The surface this binder covers is a helical face, bordered by short strand and loop segments, on a protein listed as a membrane-bound proton-translocating pyrophosphatase from Oceanicaulis, possibly just one domain of it. The binder is a 122-residue nanobody. All structures and binding outcomes here are computed, and none has been measured.

Target sequence: MREFGEDETCPRNVDVPSIVVPVESHHYLYGYAFVTPRICLARGVSETRFIERLHFMVDVMVRSAHRHPFHMDDQGVIDREATREVLLSALGEVVDPAQIERLDLLGSDIRPMN

Starting nanobody: QVQLQESGGGLVQAGGSLRLSCAAAGRTSSIQIAGWFRQAPGKEREFVGTMIWASGKTYYADSVKGRFIISRDNAKNTVYLQMNSLKPEDTAVYYCAATAVDLRSGSSELYWGQGTQVTVSS

Predicted structure:
Amino acid sequence: MREFGEDETCPRNVDVPSIVVPVESHHYLYGYAFVTPRICLARGVSETRFIERLHFMVDVMVRSAHRHPFHMDDQGVIDREATREVLLSALGEVVDPAQIERLDLLGSDIRPMN
Amino acid sequence: QVQLQESGGGLVQAGGSLRLSCAAAGRTSSIQIAGWFRQAPGKEREFVGTMIWASGKTYYADSVKGRFIISRDNAKNTVYLQMNSLKPEDTAVYYCAATAVDLRSGSSELYWGQGTQVTVSS
Repeated sequence: MREFGEDETCPRNVDVPSIVVPVESHHYLYGYAFVTPRICLARGVSETRFIERLHFMVDVMVRSAHRHPFHMDDQGVIDREATREVLLSALGEVVDPAQIERLDLLGSDIRPMN
Repeated sequence: QVQLQESGGGLVQAGGSLRLSCAAAGRTSSIQIAGWFRQAPGKEREFVGTMIWASGKTYYADSVKGRFIISRDNAKNTVYLQMNSLKPEDTAVYYCAATAVDLRSGSSELYWGQGTQVTVSS
């Protein structure tokens, strides 16, 4: 089983712009997070062919996050695994999931409402 | 709400150059990624190239790599496509695409321009 998240070994990756996603705490909109996904490509996948779908991948990730807001606990920590699952599911709508070895979430900055 | 407006299309001879511009207008918008697609008659819209706004990193389709250059003017919310060494097969309607953040809601959306015609003659 491969661990996802903070692994820095991702030699074949695609830069994805930071996306703004809603964050809930206790069933209320708490604010927004700036999340920077990093897509690690599976062996044999052409970066050039993969990035042709980049705009669509960004679009579906944002749309899915707005339908399934991320959750923050009382200590201000986002459930990173649940967040990764939401984003991976969204990516599967526009690319073959087998093309993705791993999705890393690089840093997040949570901005409260007001 | 973002409106994208392309300009700079036209007729050019093979081997020539054109520069396309795509200006983003909107009250509370910040571009995250912006780029270009094109569609030739009877074909599906295809990716040309894009830029991640914050880093300036660019990606290009193999068919245009080395000939097309994407740049930006951050102050004007404008992305450019410099097309060099143009070929008849580059003839298409070129569309600007951008993902932009609505600063009031914090949400991101993907926007498309109306397109600008580029025709490359032999």

Numbering runs sequentially along each chain and follows no antibody scheme. Mutations are always in the binder, and each variant is built on and compared with the incumbent, the best design so far.

## Variant 1

Binder I33 in CDR1 rests against target P17, L54 and H55, while T99 in CDR3 contacts target V58. How does I33→V/T99→R alter the predicted interaction?

It is greatly diminished, and the binder cannot be placed reliably. Valine may underfill a hydrophobic site, or arginine may bring unwelcome bulk and charge beside V58. The starting design stays.

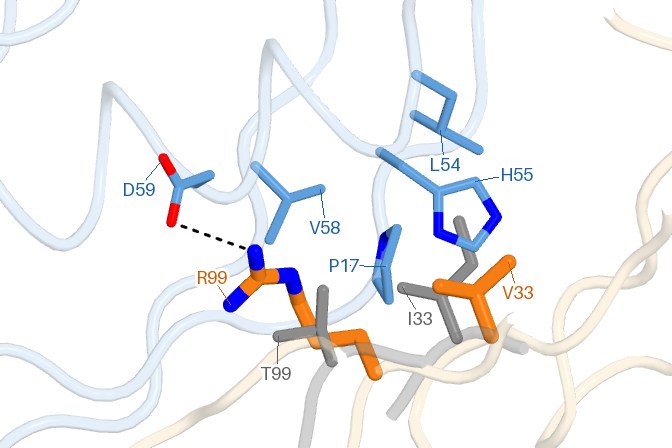
I33→V/T99→R near target P17, L54, H55 and V58, with old side chains gray, new ones orange and target residues blue. Throughout, dashed lines are the polar contacts of just the one model drawn; the text counts only contacts that most of the models share.

## Variant 2

Binder G35 in CDR1 and A97 in CDR3 each just graze target H55. How would you describe the expected impact of G35→H/A97→N on binding?

Strongly negative, most likely. No dependable binding geometry emerges. Two larger polar side chains near the same histidine may be hard to bury with their hydrogen bonds satisfied.

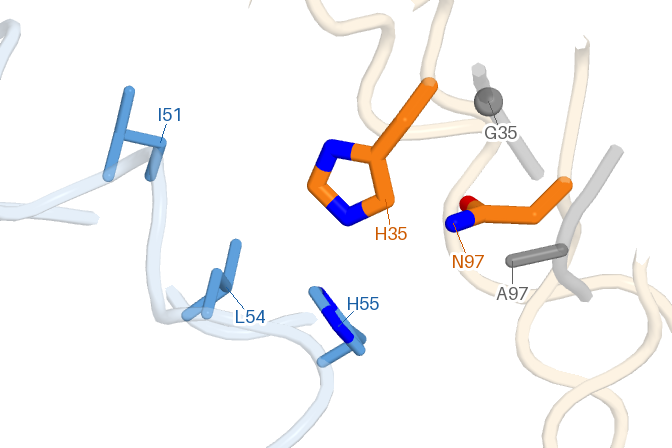
G35→H/A97→N beside target I51, L54 and H55.

## Variant 3

Binder Q32 in CDR1 hydrogen-bonds to the backbone of target S18, and K57 in CDR2 forms a salt bridge with target D15. Is Q32→F/K57→N predicted to be deleterious?

Yes, severely, and the binder's placement becomes uncertain. Phenylalanine cannot make the hydrogen bond and asparagine cannot make the salt bridge, so losing both together may be the cause.

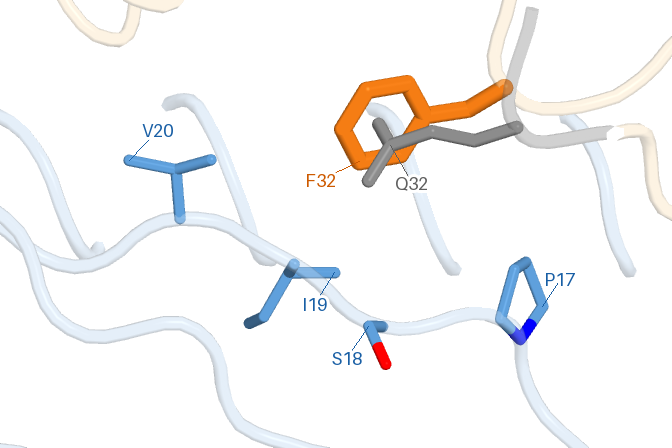
Q32→F with target P17, S18, I19 and V20.

## Variant 4

Binder I33 lies against target P17, L54 and H55, and S108 in CDR3 touches target V62. Is I33→N/S108→W modelled as a stronger binder than the incumbent, or a weaker one?

A much weaker one, without a trustworthy complex. Asparagine puts a polar amide among largely nonpolar neighbors, which is probably costly, though the large tryptophan could also contribute.

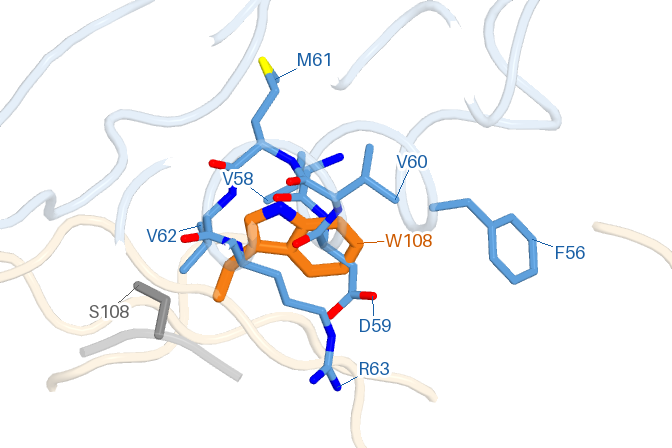
S108→W laid onto the earlier design's pose, near target V58, D59, V62 and R63.

## Variant 5

Binder Y59 in CDR2 hydrogen-bonds to the backbone of target D15 and leans on I51 and L54; I33 also reaches L54. Does I33→N/Y59→K retain, exceed or fall short of the incumbent's predicted binding?

It falls far short, with no settled position on the target. Both mutations put polar groups beside L54. Asparagine at 33 now appears in two heavy losses, which makes it suspect without proving it responsible.

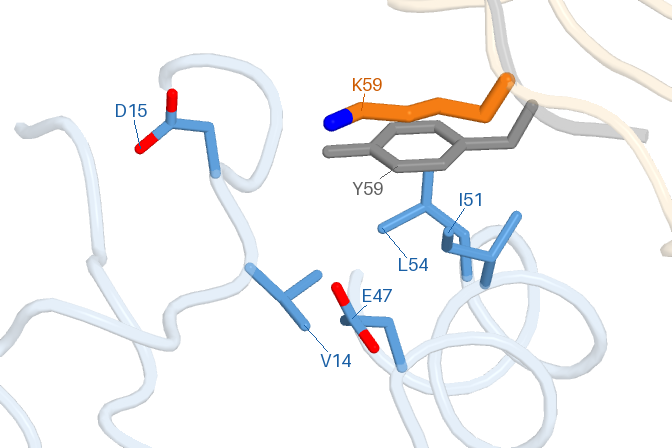
Y59→K among target V14, D15, E47, I51 and L54.

## Variant 6

Binder Q32 bonds to the target's S18 backbone, and T99 meets target V58. What does Q32→F/T99→F do to the modelled interaction?

It is sharply diminished, leaving no reliable contacts to inspect. Added hydrophobic area is evidently not enough: two rigid rings may fit poorly where a flexible glutamine and a small threonine sit.

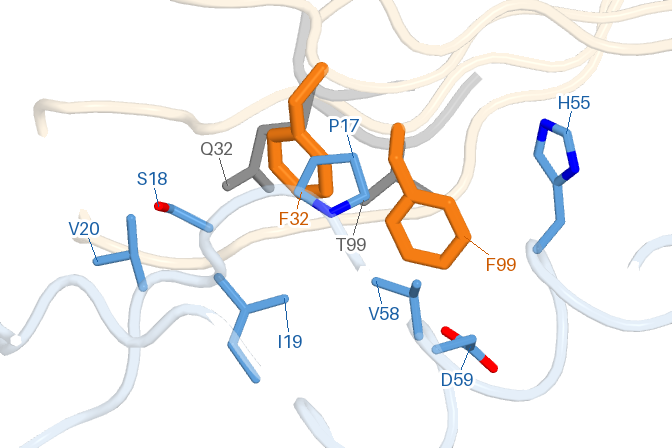
Q32→F/T99→F near target P17, S18, H55 and V58.

## Variant 7

Binder L110 in CDR3 lies against target H55 and D59, and I33 contacts P17, L54 and H55. What is the predicted impact of I33→Y/L110→H?

Very negative, most likely, and the docking is unresolved. Two aliphatic neighbors of H55 become polar aromatics, which may disrupt the close fit around it.

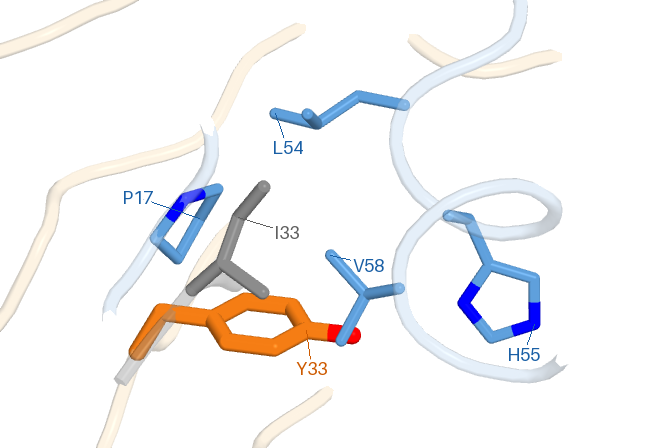
I33→Y with target P17, L54, H55 and V58.

## Variant 8

Binder T50 in CDR2 both touches and hydrogen-bonds to target H55, while S108 contacts target V62. Is T50→N/S108→Y expected to harm binding?

Yes, badly; no convincing complex forms. Asparagine may not reproduce threonine's fit against H55, or tyrosine may be awkward in this binding orientation. The starting design is still the incumbent.

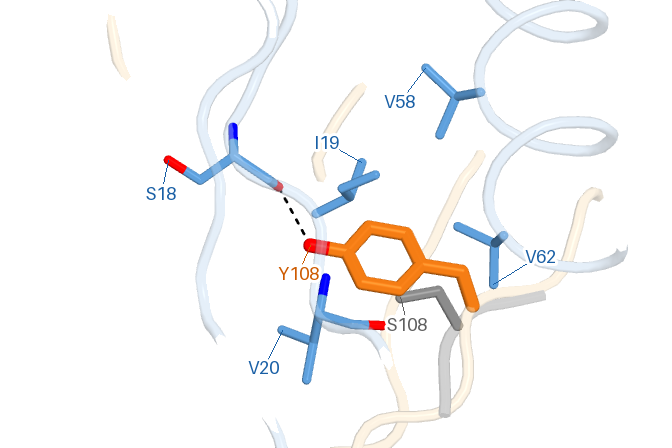
S108→Y near target V20, V58 and V62.

## Variant 9

Binder S108 touches target V62, and its CDR3 neighbor E109 has no consistent target contact. Which better describes S108→T/E109→L in the predictions: stronger than the incumbent, or weaker?

Stronger, and both mutations carry forward. T108 keeps the V62 contact and hydrogen-bonds to the target's V20 backbone. Binder T99 and S107 gain hydrogen bonds to target H55 and H66, respectively. Threonine plausibly suits this spot by offering both a methyl and a hydroxyl. L109 makes no lasting contact, but could help by shaping the loop or removing a charge.

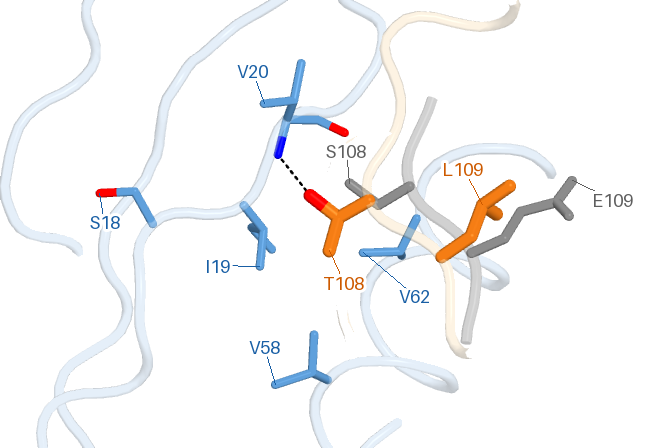
S108→T/E109→L with target S18, V20, V58 and V62.

## Variant 10

Binder A34 in CDR1 brushes target H55, and S107 in CDR3 hydrogen-bonds to target H66. Does A34→S/S107→G retain, exceed or fall short of the incumbent's computed binding?

It roughly retains it, and the incumbent stays. S34 still brushes H55, while G107 only skims V20 and H66. Binder S55 gains a hydrogen bond to target D15, so the lost bond to H66 may be either minor or compensated.

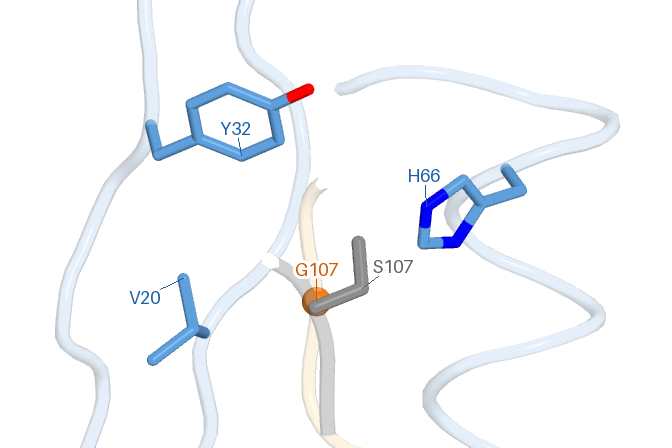
S107→G near target V20, Y32 and H66.

## Variant 11

Binder I33 contacts target P17, L54 and H55, while G35 scarcely reaches H55. How does I33→L/G35→W change the predicted interaction?

It is enhanced, and this variant becomes the incumbent. L33 keeps P17 and L54, and W35 settles against L54 and H55. The binder shifts: its F47 gains contacts with target T48 and I51, and its I52 with P17. It gives up the contact from F37 to target F56, the bond from T50 to H55 and a salt bridge from K57 to target E47.

The tryptophan probably fills space left by glycine, with leucine preserving the nonpolar contact alongside, though neither is tested alone. Size alone therefore seems unlikely to explain the earlier loss involving histidine at 35.

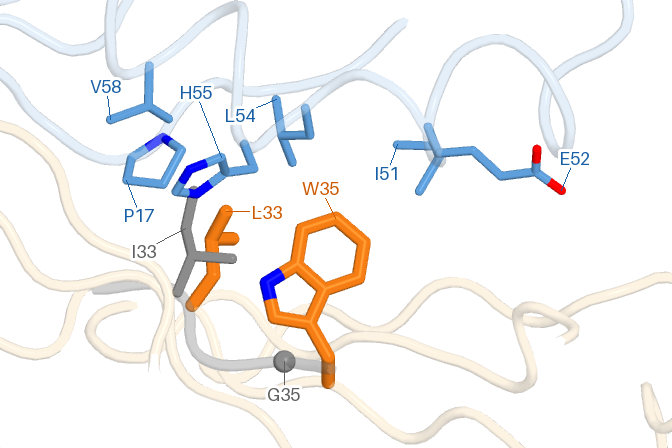
I33→L/G35→W against target P17, I51, L54 and H55.

## Variant 12

Binder Y59 now contacts target V14, E47 and I51 and bonds to the D15 backbone, while T108 lies against target D59. What impact is Y59→Q/T108→Y expected to have?

Negligible, most likely, so neither is kept. Q59 preserves the backbone bond and touches D15 and I51. Y108 spreads over V58, D59 and V62 and bonds to D59 through its backbone. These gains may be offset elsewhere: binder D62 approaches the like-charged target E47, and binder Q32 and V101 lose contacts. An aromatic at 108 is thus tolerable in this setting.

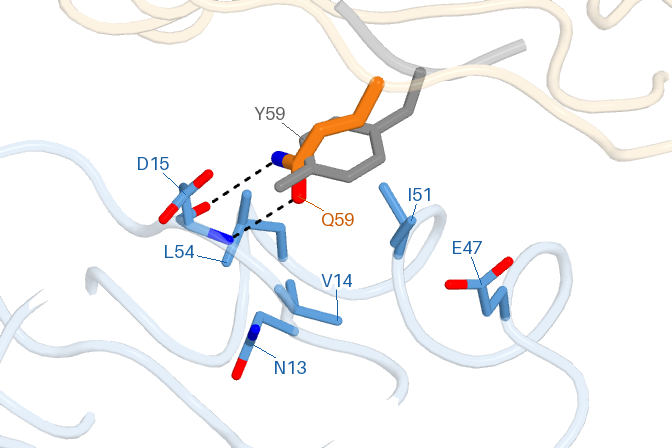
Y59→Q near target V14, D15, E47 and I51.

## Variant 13

Binder T99 touches and hydrogen-bonds to target H55, and L103 in CDR3 rests on target V20. Is T99→D/L103→N deleterious to predicted binding?

Yes, and the incumbent stands. D99 keeps both interactions with H55, but N103 leaves V20, and binder Y59 loses its bond to the D15 backbone. Burying a carboxylate, surrendering a nonpolar contact, or both could account for the decline.

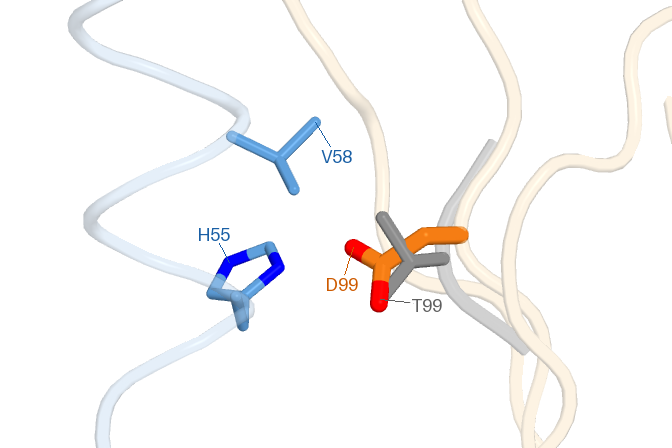
T99→D beside target H55 and V58.

## Variant 14

Binder Q32 now lies against target P17, and S105 in CDR3 makes no persistent target contact. Is Q32→L/S105→L predicted to bind more strongly than the incumbent, or more weakly?

More strongly, and both are adopted. L32 keeps the P17 contact, plausibly a better match for proline's nonpolar ring. L105 has no regular contact, yet binder T108 gains side-chain and backbone hydrogen bonds to target D59 and takes up a contact with V62, which binder V101 releases. A reseated CDR3 may therefore share the credit.

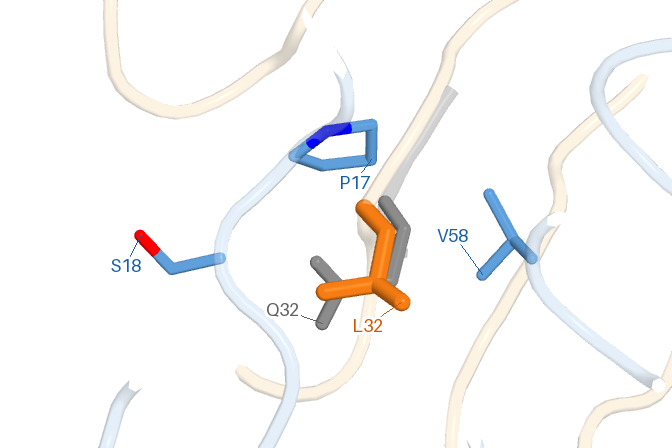
Q32→L with target P17, S18 and V58.

## Variant 15

Binder Y59 bonds to the target's D15 backbone and touches I51, while L103 contacts target V20. Does Y59→F/L103→M retain, exceed or fall short of the incumbent's modelled binding?

It falls far short. F59 touches E47 and I51 but lacks the bonding hydroxyl, and M103 reaches target V20 and Y32. Binder I52 loses its contact with D15, and binder D62 its hydrogen bond to target T48. A rigid ring with no polar anchor may sit badly here, but these modest changes do not fully explain so large a drop.

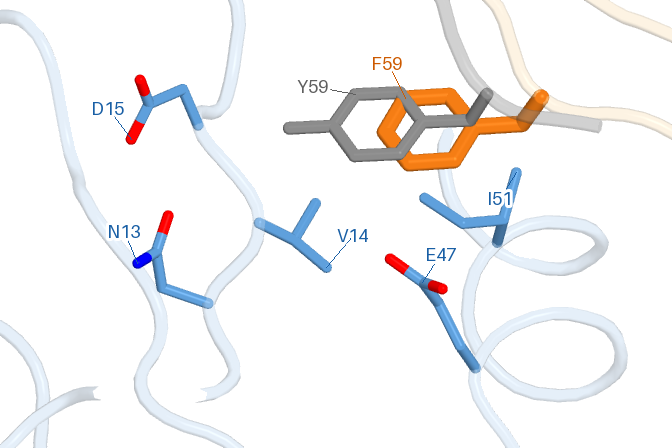
Y59→F near target V14, D15, E47 and I51.

## Variant 16

Binder L103 sits on target V20, and S107 now touches target R63. How does L103→T/S107→T affect the computed interaction?

It leaves it essentially unaltered, so the incumbent is kept. T103 holds V20 and adds a backbone hydrogen bond to H66, while T107 only grazes D59, V62 and R63. A small gain may balance a small loss.

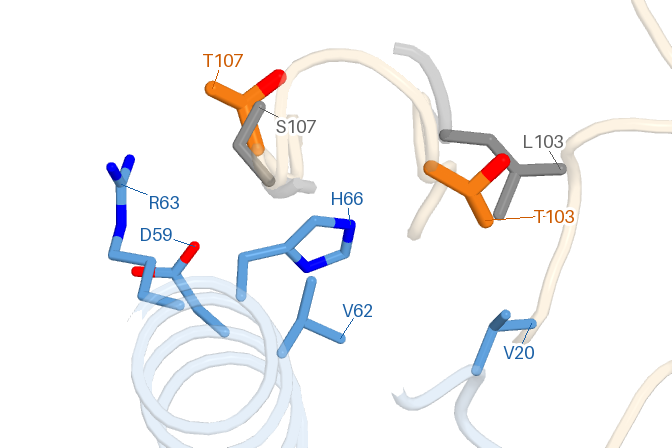
L103→T/S107→T with target V20, D59, V62, R63 and H66.

## Variant 17

Binder Y59 contacts target I51 and bonds to the D15 backbone, while G106 in CDR3 lightly brushes target V62, R63 and H66. How would you describe the predicted impact of Y59→M/G106→S?

Positive, most likely, and both are kept. M59 retains I51 without the hydrogen bond, and S106 rests against H66. That bond is therefore dispensable, and its absence alone is unlikely to explain the phenylalanine variant. Flexible methionine may fit where a rigid ring does not, or serine may supply the gain by steadying CDR3.

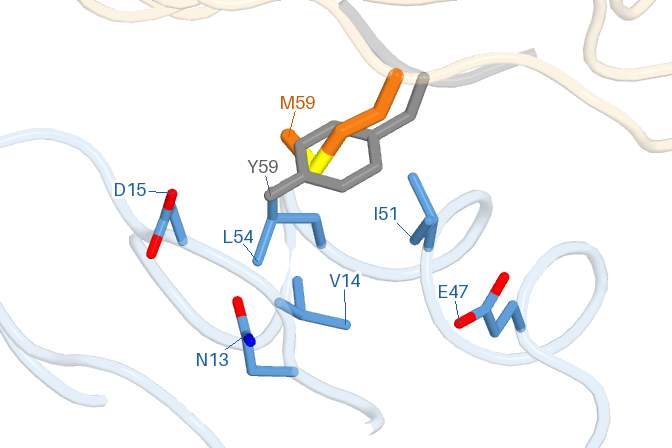
Y59→M among target V14, D15, I51 and L54.

## What this target wants

The last variant is the best overall, with a confidently modelled interface and predicted binding far better than the start. It carries Q32→L/I33→L/G35→W/Y59→M/S105→L/G106→S/S108→T/E109→L.

Final nanobody: QVQLQESGGGLVQAGGSLRLSCAAAGRTSSILLAWWFRQAPGKEREFVGTMIWASGKTMYADSVKGRFIISRDNAKNTVYLQMNSLKPEDTAVYYCAATAVDLRLSSTLLYWGQGTQVTVSS

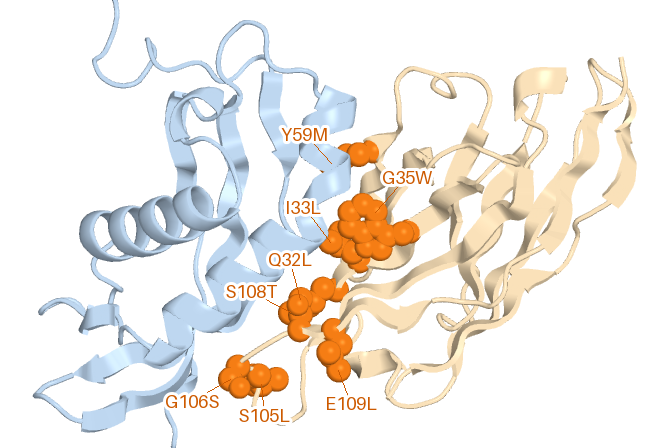
The whole final complex, with the target pale blue, the binder pale orange and side chains that differ from the start as orange spheres.

The predictions favor nonpolar cover over target P17, I51, L54 and H55. In the binder, that means leucines at 32 and 33, tryptophan at 35, and F47, I52, M59 and L110 around them. Small hydroxyl-bearing residues suit the polar sites along the helix: binder T99 bonds to H55, T108 bonds to D59 while touching V62, and S106 meets H66. At the acidic edge, binder K57 and K65 form salt bridges with target D15 and E47. Binder position 107 appears permissive toward small residues.

The predictions disfavor variants with phenylalanine at binder position 32, valine, asparagine or tyrosine at 33, charged or bulky residues at 99, and lysine or phenylalanine at 59. Because every mutation comes with a partner, these preferences are inferences from pairs.